User: The target is a bacterial DUF4268 domain-containing protein: MKDYAKVVIEKKGLSSLQESINIGKQVMEQKLAAYKKKIEKFEQARGMDTKTFTMLFNKGELGDNKEWIEWDHVANVANLLNRKIHDLENLKYEY
The starting antibody Fv, with heavy (HC) and light (LC) chains each numbered sequentially, is: VH: QVQLVQSGSEVKKPGASVKVSCKASGYDFAKSAISWVRQAPGQGLEWMGWIHPDIGVTKYGNNLQGRVTVTTDTSTATAYMEVRSLTSDDTAVYYCARDFELDFPGFKGVWGQGTLVTVSS VL: DVVMTQSPLSLPVTLGQPASISCRSSQSLLDMLDNTRLNWFQQRPGQSPRRLIYKASNRASGVPDRFSGSGSGTTFTLKISRVEAEDVGIYYCMQSLQFPRTFGQGTKVEIK

Folding the sequences together gives this model.
């Protein structure tokens, strides 16, 4: 059984909660789009897609420099945002 | 115009080596990986190896690891693939190809024309 | 290694009719940003392969819109909405999620 939590609120608060979640999701979606643009710039500058870069960097097959560290950071933030957006998309409402 | 031009066909005896060249033009050679793919007569495509010219990292297919070496010379915009200890099973057309995953405005993924390597006693 | 399995291996088609080629991977091709690392190539008789589709559903530059790709996870489809004579050849799927890159066996499309 998946690890679910249930949240109990008064009915009058439900619309405010849903609105806040929707705003938060929209902000994360905008940030993700901005990070994806940064990813595209790194990929174009080095001629390597980010999946391949991340694999090589994590295996220690690339040297250390500022560009690699920045690219890795941007990729990890994009991954985190993508997962958080997925979590919000999977919310269920019962009342 | 983006293109990859490969060296001409070769006939080799078993046990010999072959080195195929792939000269790139029309793009920044250092900023695109090159894959090598072969195709035995009447058979499918087999991925052999990959190199990123600027970074110099290489990757190889499992069936040919140890007999295949890929290299580049960025000053001439040329990629090379060498297969050692040839057998008749290595008779194939060998292709170089520009990276398969990148696609951004102005990017063109291309393949070389192929190099026939025939191994016969 | 990721095993790529195509079906059918031979596909006789009628001009003007749709055609569909399937490809299955031994593991998911989805990366951490939900890009599906699957490619389709076309090899016309006597020619080098050319890329048709990347990331499962994106047409490469210069590829006619009658070609479309779909699928995610482990099951993928290349469709030709209306087959033309120039579409004869062998079609290959290839995964680019990890090294080594691996191809399917190929599907030979010919006009019946």
């Amino acid at each position: 059984m998946k690890d679910y939590a249930k949240v109990v609120i008064e009915k009058k608060g439900l619309s405010s909660l849903q609105e806040s979640i929707n705003i938060g999701k929209q902000v994360m979606e905008q940030k993700l789009a901005a990070y994806k643009k940064k990813i595209e710039k790194f990929e174009q500058a080095r001629g390597m897609d980010t999946k391949t870069f991340t694999m090589l960097f994590n295996k220690g097959e690339l040297g250390d420099n500022k560009e690699w560290i920045e690219w890795d950071h941007v990729a990890n933030v994009a991954n985190l945002l993508n997962r958080k957006i997925h979590d919000l998309e999977n919310l269920k409402y019962e009342y | 115009q983006v293109q990859l031009v490969q060296s001409g066909s070769e006939v080799k005896k078993p046990g010999a080596s072959v080195k195929v060249s792939c000269k790139a033009s029309g793009y920044d050679f250092a900023k695109s990986a090159i894959s090598w793919v072969r195709q035995a007569p009447g058979q499918g495509l087999e991925w052999m190896g990959w190199i990123h010219p600027d970074i110099g990292v290489t990757k190889y297919g499992n069936n040919l690891q140890g007999r295949v070496t890929v290299t580049t010379d960025t000053s001439t915009a040329t990629a090379y693939m060498e297969v050692r200890s040839l057998t008749s099973d290595d008779t194939a057309v060998y292709y170089c190809a520009r990276d398969f995953e990148l696609d951004f405005p102005g990017f063109k993924g291309v393949w070389g024309q192929g190099t026939l390597v025939t191994v016969s006693s | 290694d990721v095993v790529m399995t195509q079906s059918p291996l031979s596909l006789p088609v009628t001009l003007g009719q749709p055609a569909s080629i399937s490809c299955r991977s031994s593991q998911s091709l989805l990366d951490m940003l939900d890009n599906t690392r699957l490619n389709w190539f076309q090899q016309r008789p006597g020619q080098s392969p050319r890329r048709l589709i990347y990331k499962a559903s994106n047409r490469a530059s210069g590829v006619p819109d009658r070609f479309s790709g779909s699928g995610s996870g482990t099951t993928f489809t290349l469709k030709i909405s209306r087959v033309e004579a120039e579409d004869v050849g062998i079609y290959y799927c290839m995964q680019s999620l990890q090294f080594p890159r691996t191809f399917g066996q190929g599907t030979k499309v010919e006009i019946k």

Expert: All structures here are computer models, and the effects on binding are predicted from them, not measured.

User: With the starting design as the reference, what do HC Phe104→Gln and LC Met32→Val do?

Expert: They are predicted to destabilize the complex. Gln104 in CDR-H3 still rests against target Gln44, while the shorter Val32 in CDR-L1 keeps target Asn79 but loses Ala75. Reduced nonpolar packing at either site may be the cost.

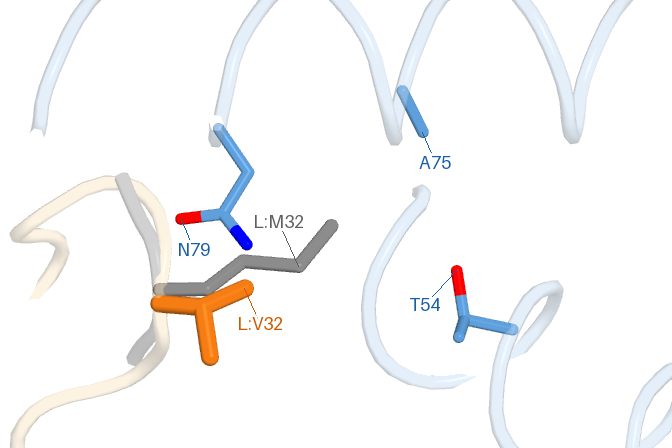
LC Met32→Val near target Ala75 and Asn79, with the old side chain gray, the new one orange and target residues blue. Throughout, dashed lines are the polar contacts of just the one model drawn; a bond that most other predictions lack is treated as absent in the text.

User: What about HC Leu102→Val, HC Phe104→Tyr and LC Arg37→Pro?

Expert: These are predicted to destabilize the complex greatly, leaving no reliable pose. In the reference, Leu102 lies against the target's Gly47–Asp49 loop, Phe104 meets target Gln44, and Arg37 forms a salt bridge with target Asp49. Valine has less reach, and proline cannot make that bridge.

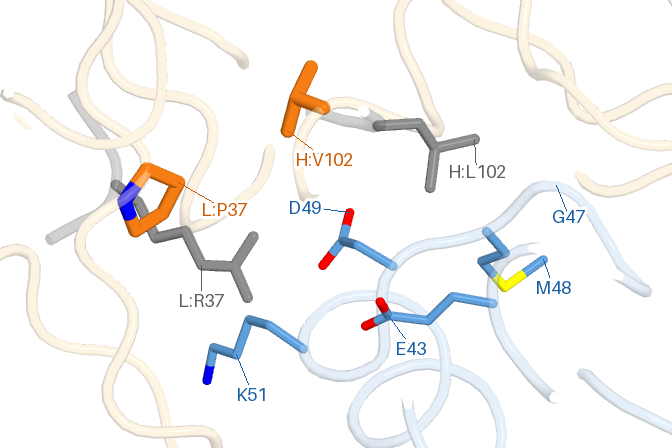
HC Leu102→Val and LC Arg37→Pro, overlaid on the reference pose near target Gly47, Met48 and Asp49.

User: And HC Val57→Glu with HC Leu102→Phe?

Expert: Strong destabilization is predicted, with no trustworthy pose. Glutamate puts a charge where Val57 in CDR-H2 touches the nonpolar target Leu56, and phenylalanine may be too bulky beside the target loop.

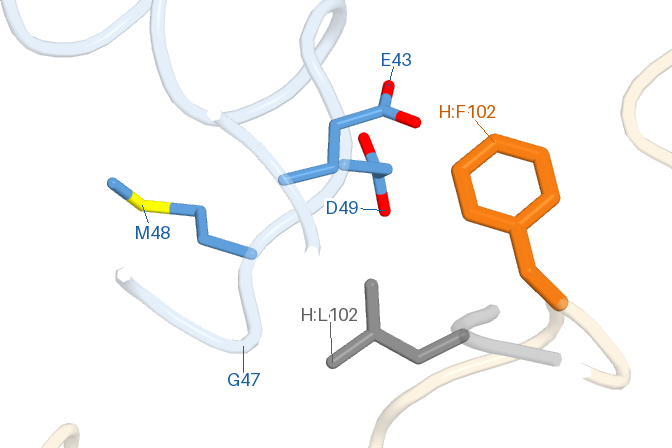
HC Leu102→Phe near target Gly47, Met48 and Asp49.

User: How do HC Val57→Thr, HC Leu102→Ile and LC Leu33→Trp fare?

Expert: They are predicted to destabilize the complex severely, and its geometry becomes uncertain. Threonine adds polarity beside target Leu56, isoleucine branches closer to the backbone, and tryptophan adds bulk where Leu33 meets target Ala78. Any of these could contribute.

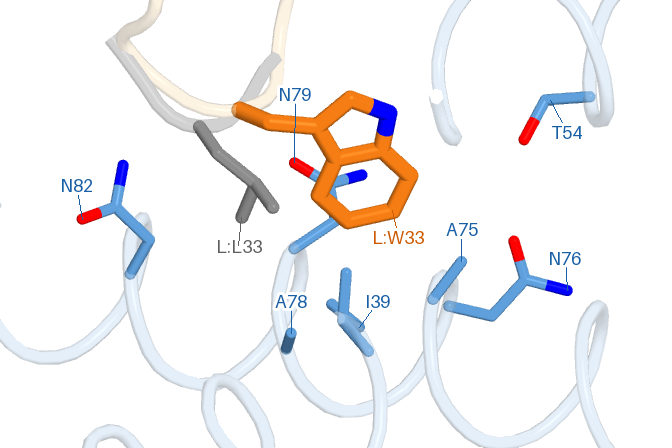
LC Leu33→Trp, overlaid on the reference pose near target Ala78, Asn79 and Asn82.

User: What follows from HC Glu101→Ser and LC Arg37→Gln?

Expert: The pair is predicted to destabilize the complex greatly, without a dependable pose. Both original residues contact target Asp49. Removing glutamate should ease charge repulsion, so losing arginine's salt bridge is a plausible, though unisolated, cause.

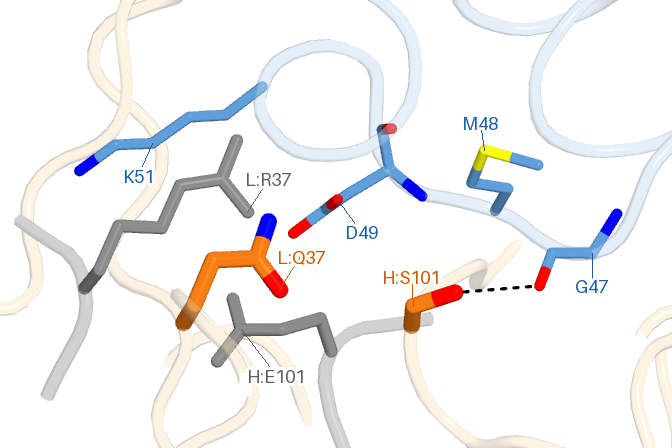
HC Glu101→Ser and LC Arg37→Gln near target Asp49 and Lys51.

User: Take HC Asp54→Arg, HC Leu102→Ile and LC Leu33→Tyr.

Expert: A large destabilization is predicted, and no clear pose emerges. Asp54 in CDR-H2 forms a salt bridge with target Arg46, which arginine would likely repel. The other edits alter side chains facing the target's loop and Ala78.

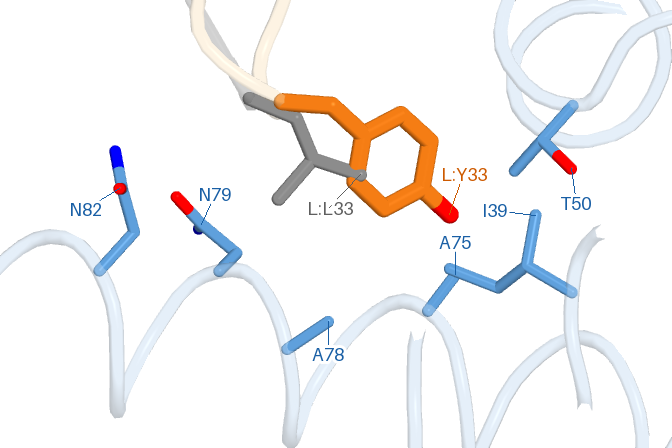
LC Leu33→Tyr, overlaid on the reference pose near target Ala78 and Asn82.

User: What about HC Lys31→Leu and HC Val57→Thr?

Expert: They are predicted to destabilize the complex sharply, with no reliable placement. Lys31 in CDR-H1 only grazes target Ala45, Arg46 and Gly47, and threonine keeps valine's shape beside target Leu56. These contacts do not explain so large an effect.

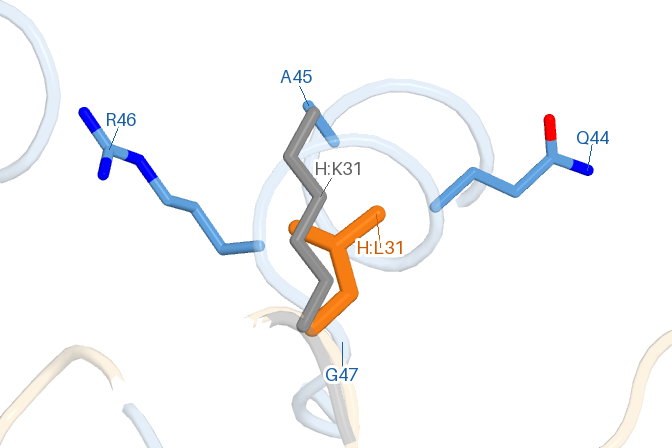
HC Lys31→Leu, overlaid on the reference pose near target Ala45, Arg46 and Gly47.

User: And HC Asp54→Trp, HC Lys59→His and LC Asp34→His?

Expert: This step is predicted to destabilize the complex. Trp54 packs against target Arg46 and Trp68 but gives up the salt bridge. His59 loses lysine's bridge to target Glu61, and His34 merely touches target Asn82, where aspartate hydrogen-bonded to Asn82 and His86. The added packing apparently cannot replace those polar bonds.

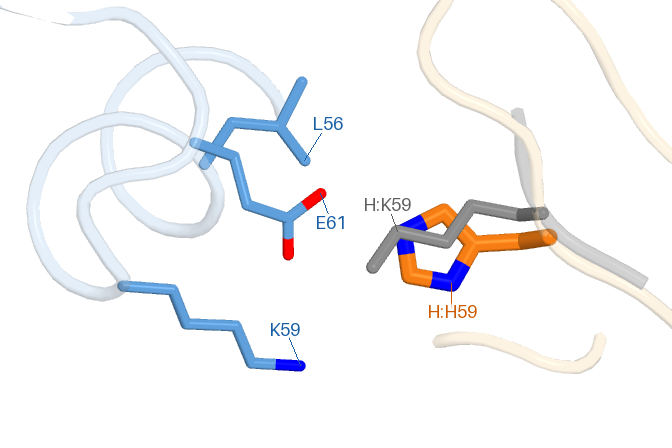
HC Lys59→His near target Leu56, Lys59 and Glu61.

User: What do HC His52→Tyr, HC Glu101→Ser and HC Phe104→Leu do?

Expert: Together they are predicted to stabilize the complex, and this becomes the reference. Tyr52 in CDR-H2 keeps the hydrogen bond to target Arg46's backbone and the Met48 contact, and adds packing on Arg46. Ser101 hydrogen-bonds to target Asp49, replacing an acid beside an acid. Leu104 reaches target Glu40 and Glu43 as well as Gln44. No single edit can be credited, but Ser101 is evidently tolerated here, with LC Arg37 retained.

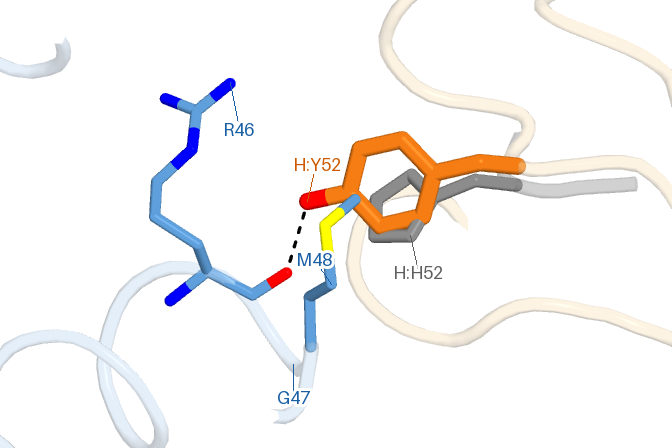
HC His52→Tyr near target Arg46, Gly47 and Met48.

User: How about HC Ser32→His, HC Asp54→Lys and LC Asp34→Ser?

Expert: They are predicted to destabilize the complex greatly, leaving the pose unresolved. Lysine replaces target Arg46's acidic partner with a like charge, and serine may not reach target Asn82 and His86. Histidine could crowd target Gly47, which HC Ser32 only brushes.

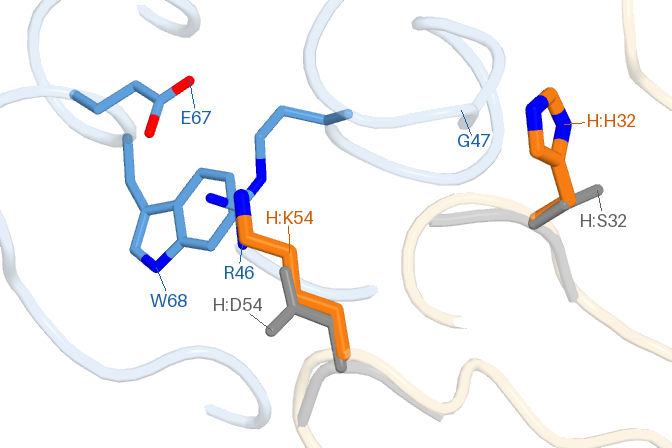
HC Asp54→Lys and HC Ser32→His, overlaid on the reference pose near target Arg46 and Gly47.

User: What happens with HC Tyr52→Asn, HC Lys59→Arg and LC Phe99→His?

Expert: The complex is predicted to be destabilized. The pose shifts, and Asn52 keeps the backbone hydrogen bond but loses packing on target Arg46 and Met48. Arg59 retains the bridge to target Glu61 and touches Met55. His99 in CDR-L3 gains a hydrogen bond to target Thr52 but leaves Met55. Lost aromatic packing may outweigh the gains.

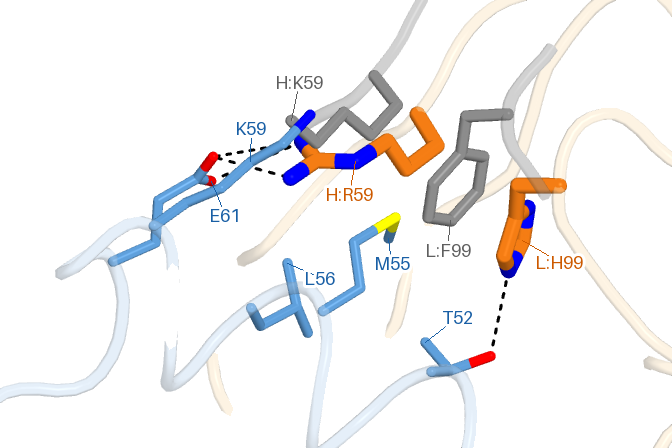
HC Lys59→Arg and LC Phe99→His near target Thr52, Met55 and Glu61.

User: And HC Asp54→Glu, LC Asp31→Ser and LC Leu33→Lys?

Expert: Severe destabilization is predicted, with no credible pose. Glutamate keeps the charge facing target Arg46 but is longer, serine removes an acid near target Lys51, and lysine puts a charge by the nonpolar target Ala78. Their effects cannot be separated.

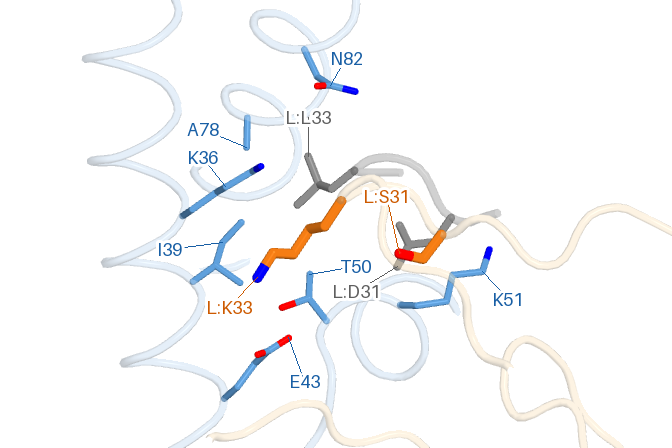
LC Leu33→Lys and LC Asp31→Ser, overlaid on the reference pose near target Lys51 and Ala78.

User: What about HC Leu104→Lys, HC Phe107→Thr and LC Arg37→Tyr?

Expert: This step is predicted to stabilize the complex and is carried forward as the reference. Lys104 hydrogen-bonds to target Gln44, giving up leucine's packing on Glu40 and Glu43. Arg37 had drifted to only glancing contact with target Asp49 and Lys51, whereas Tyr37 packs against both. Either change might help; position 107 has no consistent target contact before or after.

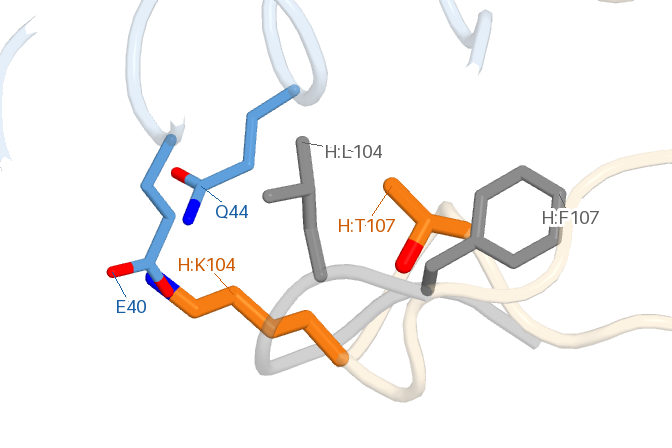
HC Leu104→Lys and HC Phe107→Thr, with the old binder overlaid on the new pose and target Glu40 and Gln44 shown.

User: What do HC Ser101→Asn and LC Arg101→Tyr do?

Expert: They are predicted to stabilize the complex, giving a new reference. HC Asn101 keeps the hydrogen bond to target Asp49 and adds packing, while LC Tyr37 loses its Asp49 contact. LC Tyr101 in CDR-L3 gives up arginine's hydrogen bond to target Thr52, but LC Asp31 now meets target Lys51. A snugger fit around the loop may compensate.

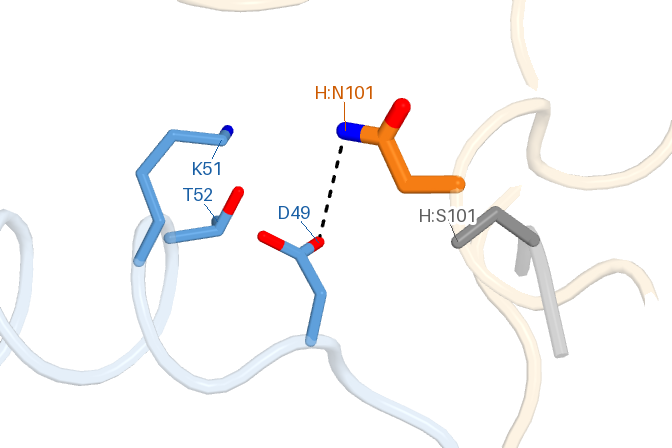
HC Ser101→Asn near target Asp49, Lys51 and Thr52.

User: And HC Ser32→Gly, LC Leu33→Tyr and LC Phe99→Leu?

Expert: These are predicted to destabilize the complex. Gly32 gains a backbone hydrogen bond with target Gly47, and Tyr33 trades target Ala78 and Asn82 for Thr50, Ala75 and Asn79. Leu99 keeps target Met55 but loses Thr52, and HC Tyr52 lets go of target Arg46. Those losses may dominate.

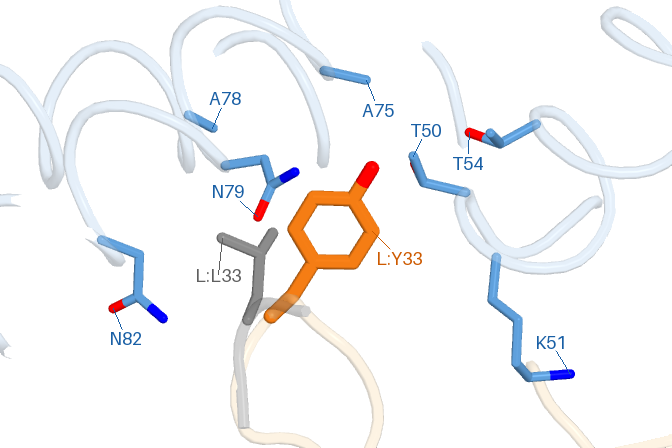
LC Leu33→Tyr near target Thr50, Ala75, Ala78, Asn79 and Asn82.

User: Which design is best overall?

Expert: The current reference, predicted to form a far more stable complex than the start. It carries HC His52→Tyr, Glu101→Asn, Phe104→Lys and Phe107→Thr, plus LC Arg37→Tyr and Arg101→Tyr.
Its sequence is: VH: QVQLVQSGSEVKKPGASVKVSCKASGYDFAKSAISWVRQAPGQGLEWMGWIYPDIGVTKYGNNLQGRVTVTTDTSTATAYMEVRSLTSDDTAVYYCARDFNLDKPGTKGVWGQGTLVTVSS VL: DVVMTQSPLSLPVTLGQPASISCRSSQSLLDMLDNTYLNWFQQRPGQSPRRLIYKASNRASGVPDRFSGSGSGTTFTLKISRVEAEDVGIYYCMQSLQFPYTFGQGTKVEIK

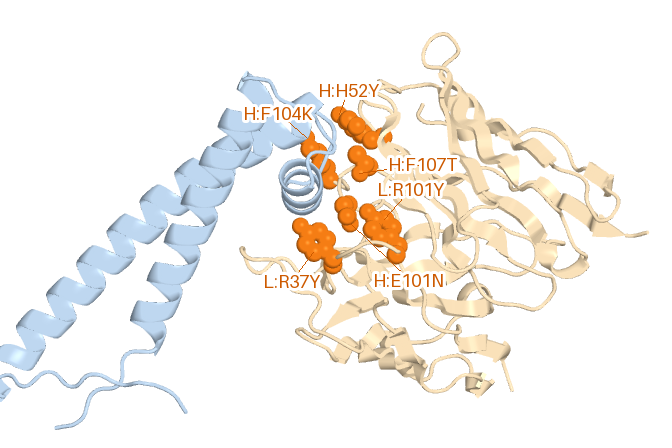
The final complex, with the target pale blue, the binder pale orange and changed side chains as orange spheres.

User: What does this target want from a binder?

Expert: Since edits always come in groups, individual preferences are inferred. Around target Arg46 and the Gly47–Asp49 loop, the predictions favor an aromatic hydrogen-bonding residue at HC 52, aspartate at HC 54, a neutral polar residue at HC 101 and leucine at HC 102. They also favor HC Lys104 by target Gln44 and LC Tyr37 by target Lys51.

Nonpolar HC Trp50, HC Val57 and LC Phe99 cover target Thr52, Met55 and Leu56, while LC Met32 and Leu33 meet the helix bearing Ala78 and Asn79. HC Lys59 pairs with target Glu61, and LC Asp34 bonds to target Asn82 and His86.

The predictions disfavor combinations that put positive charge at HC 54, add polarity at HC 57, reshape HC Leu102, put bulk or charge at LC 33, or replace LC Asp34 or Phe99.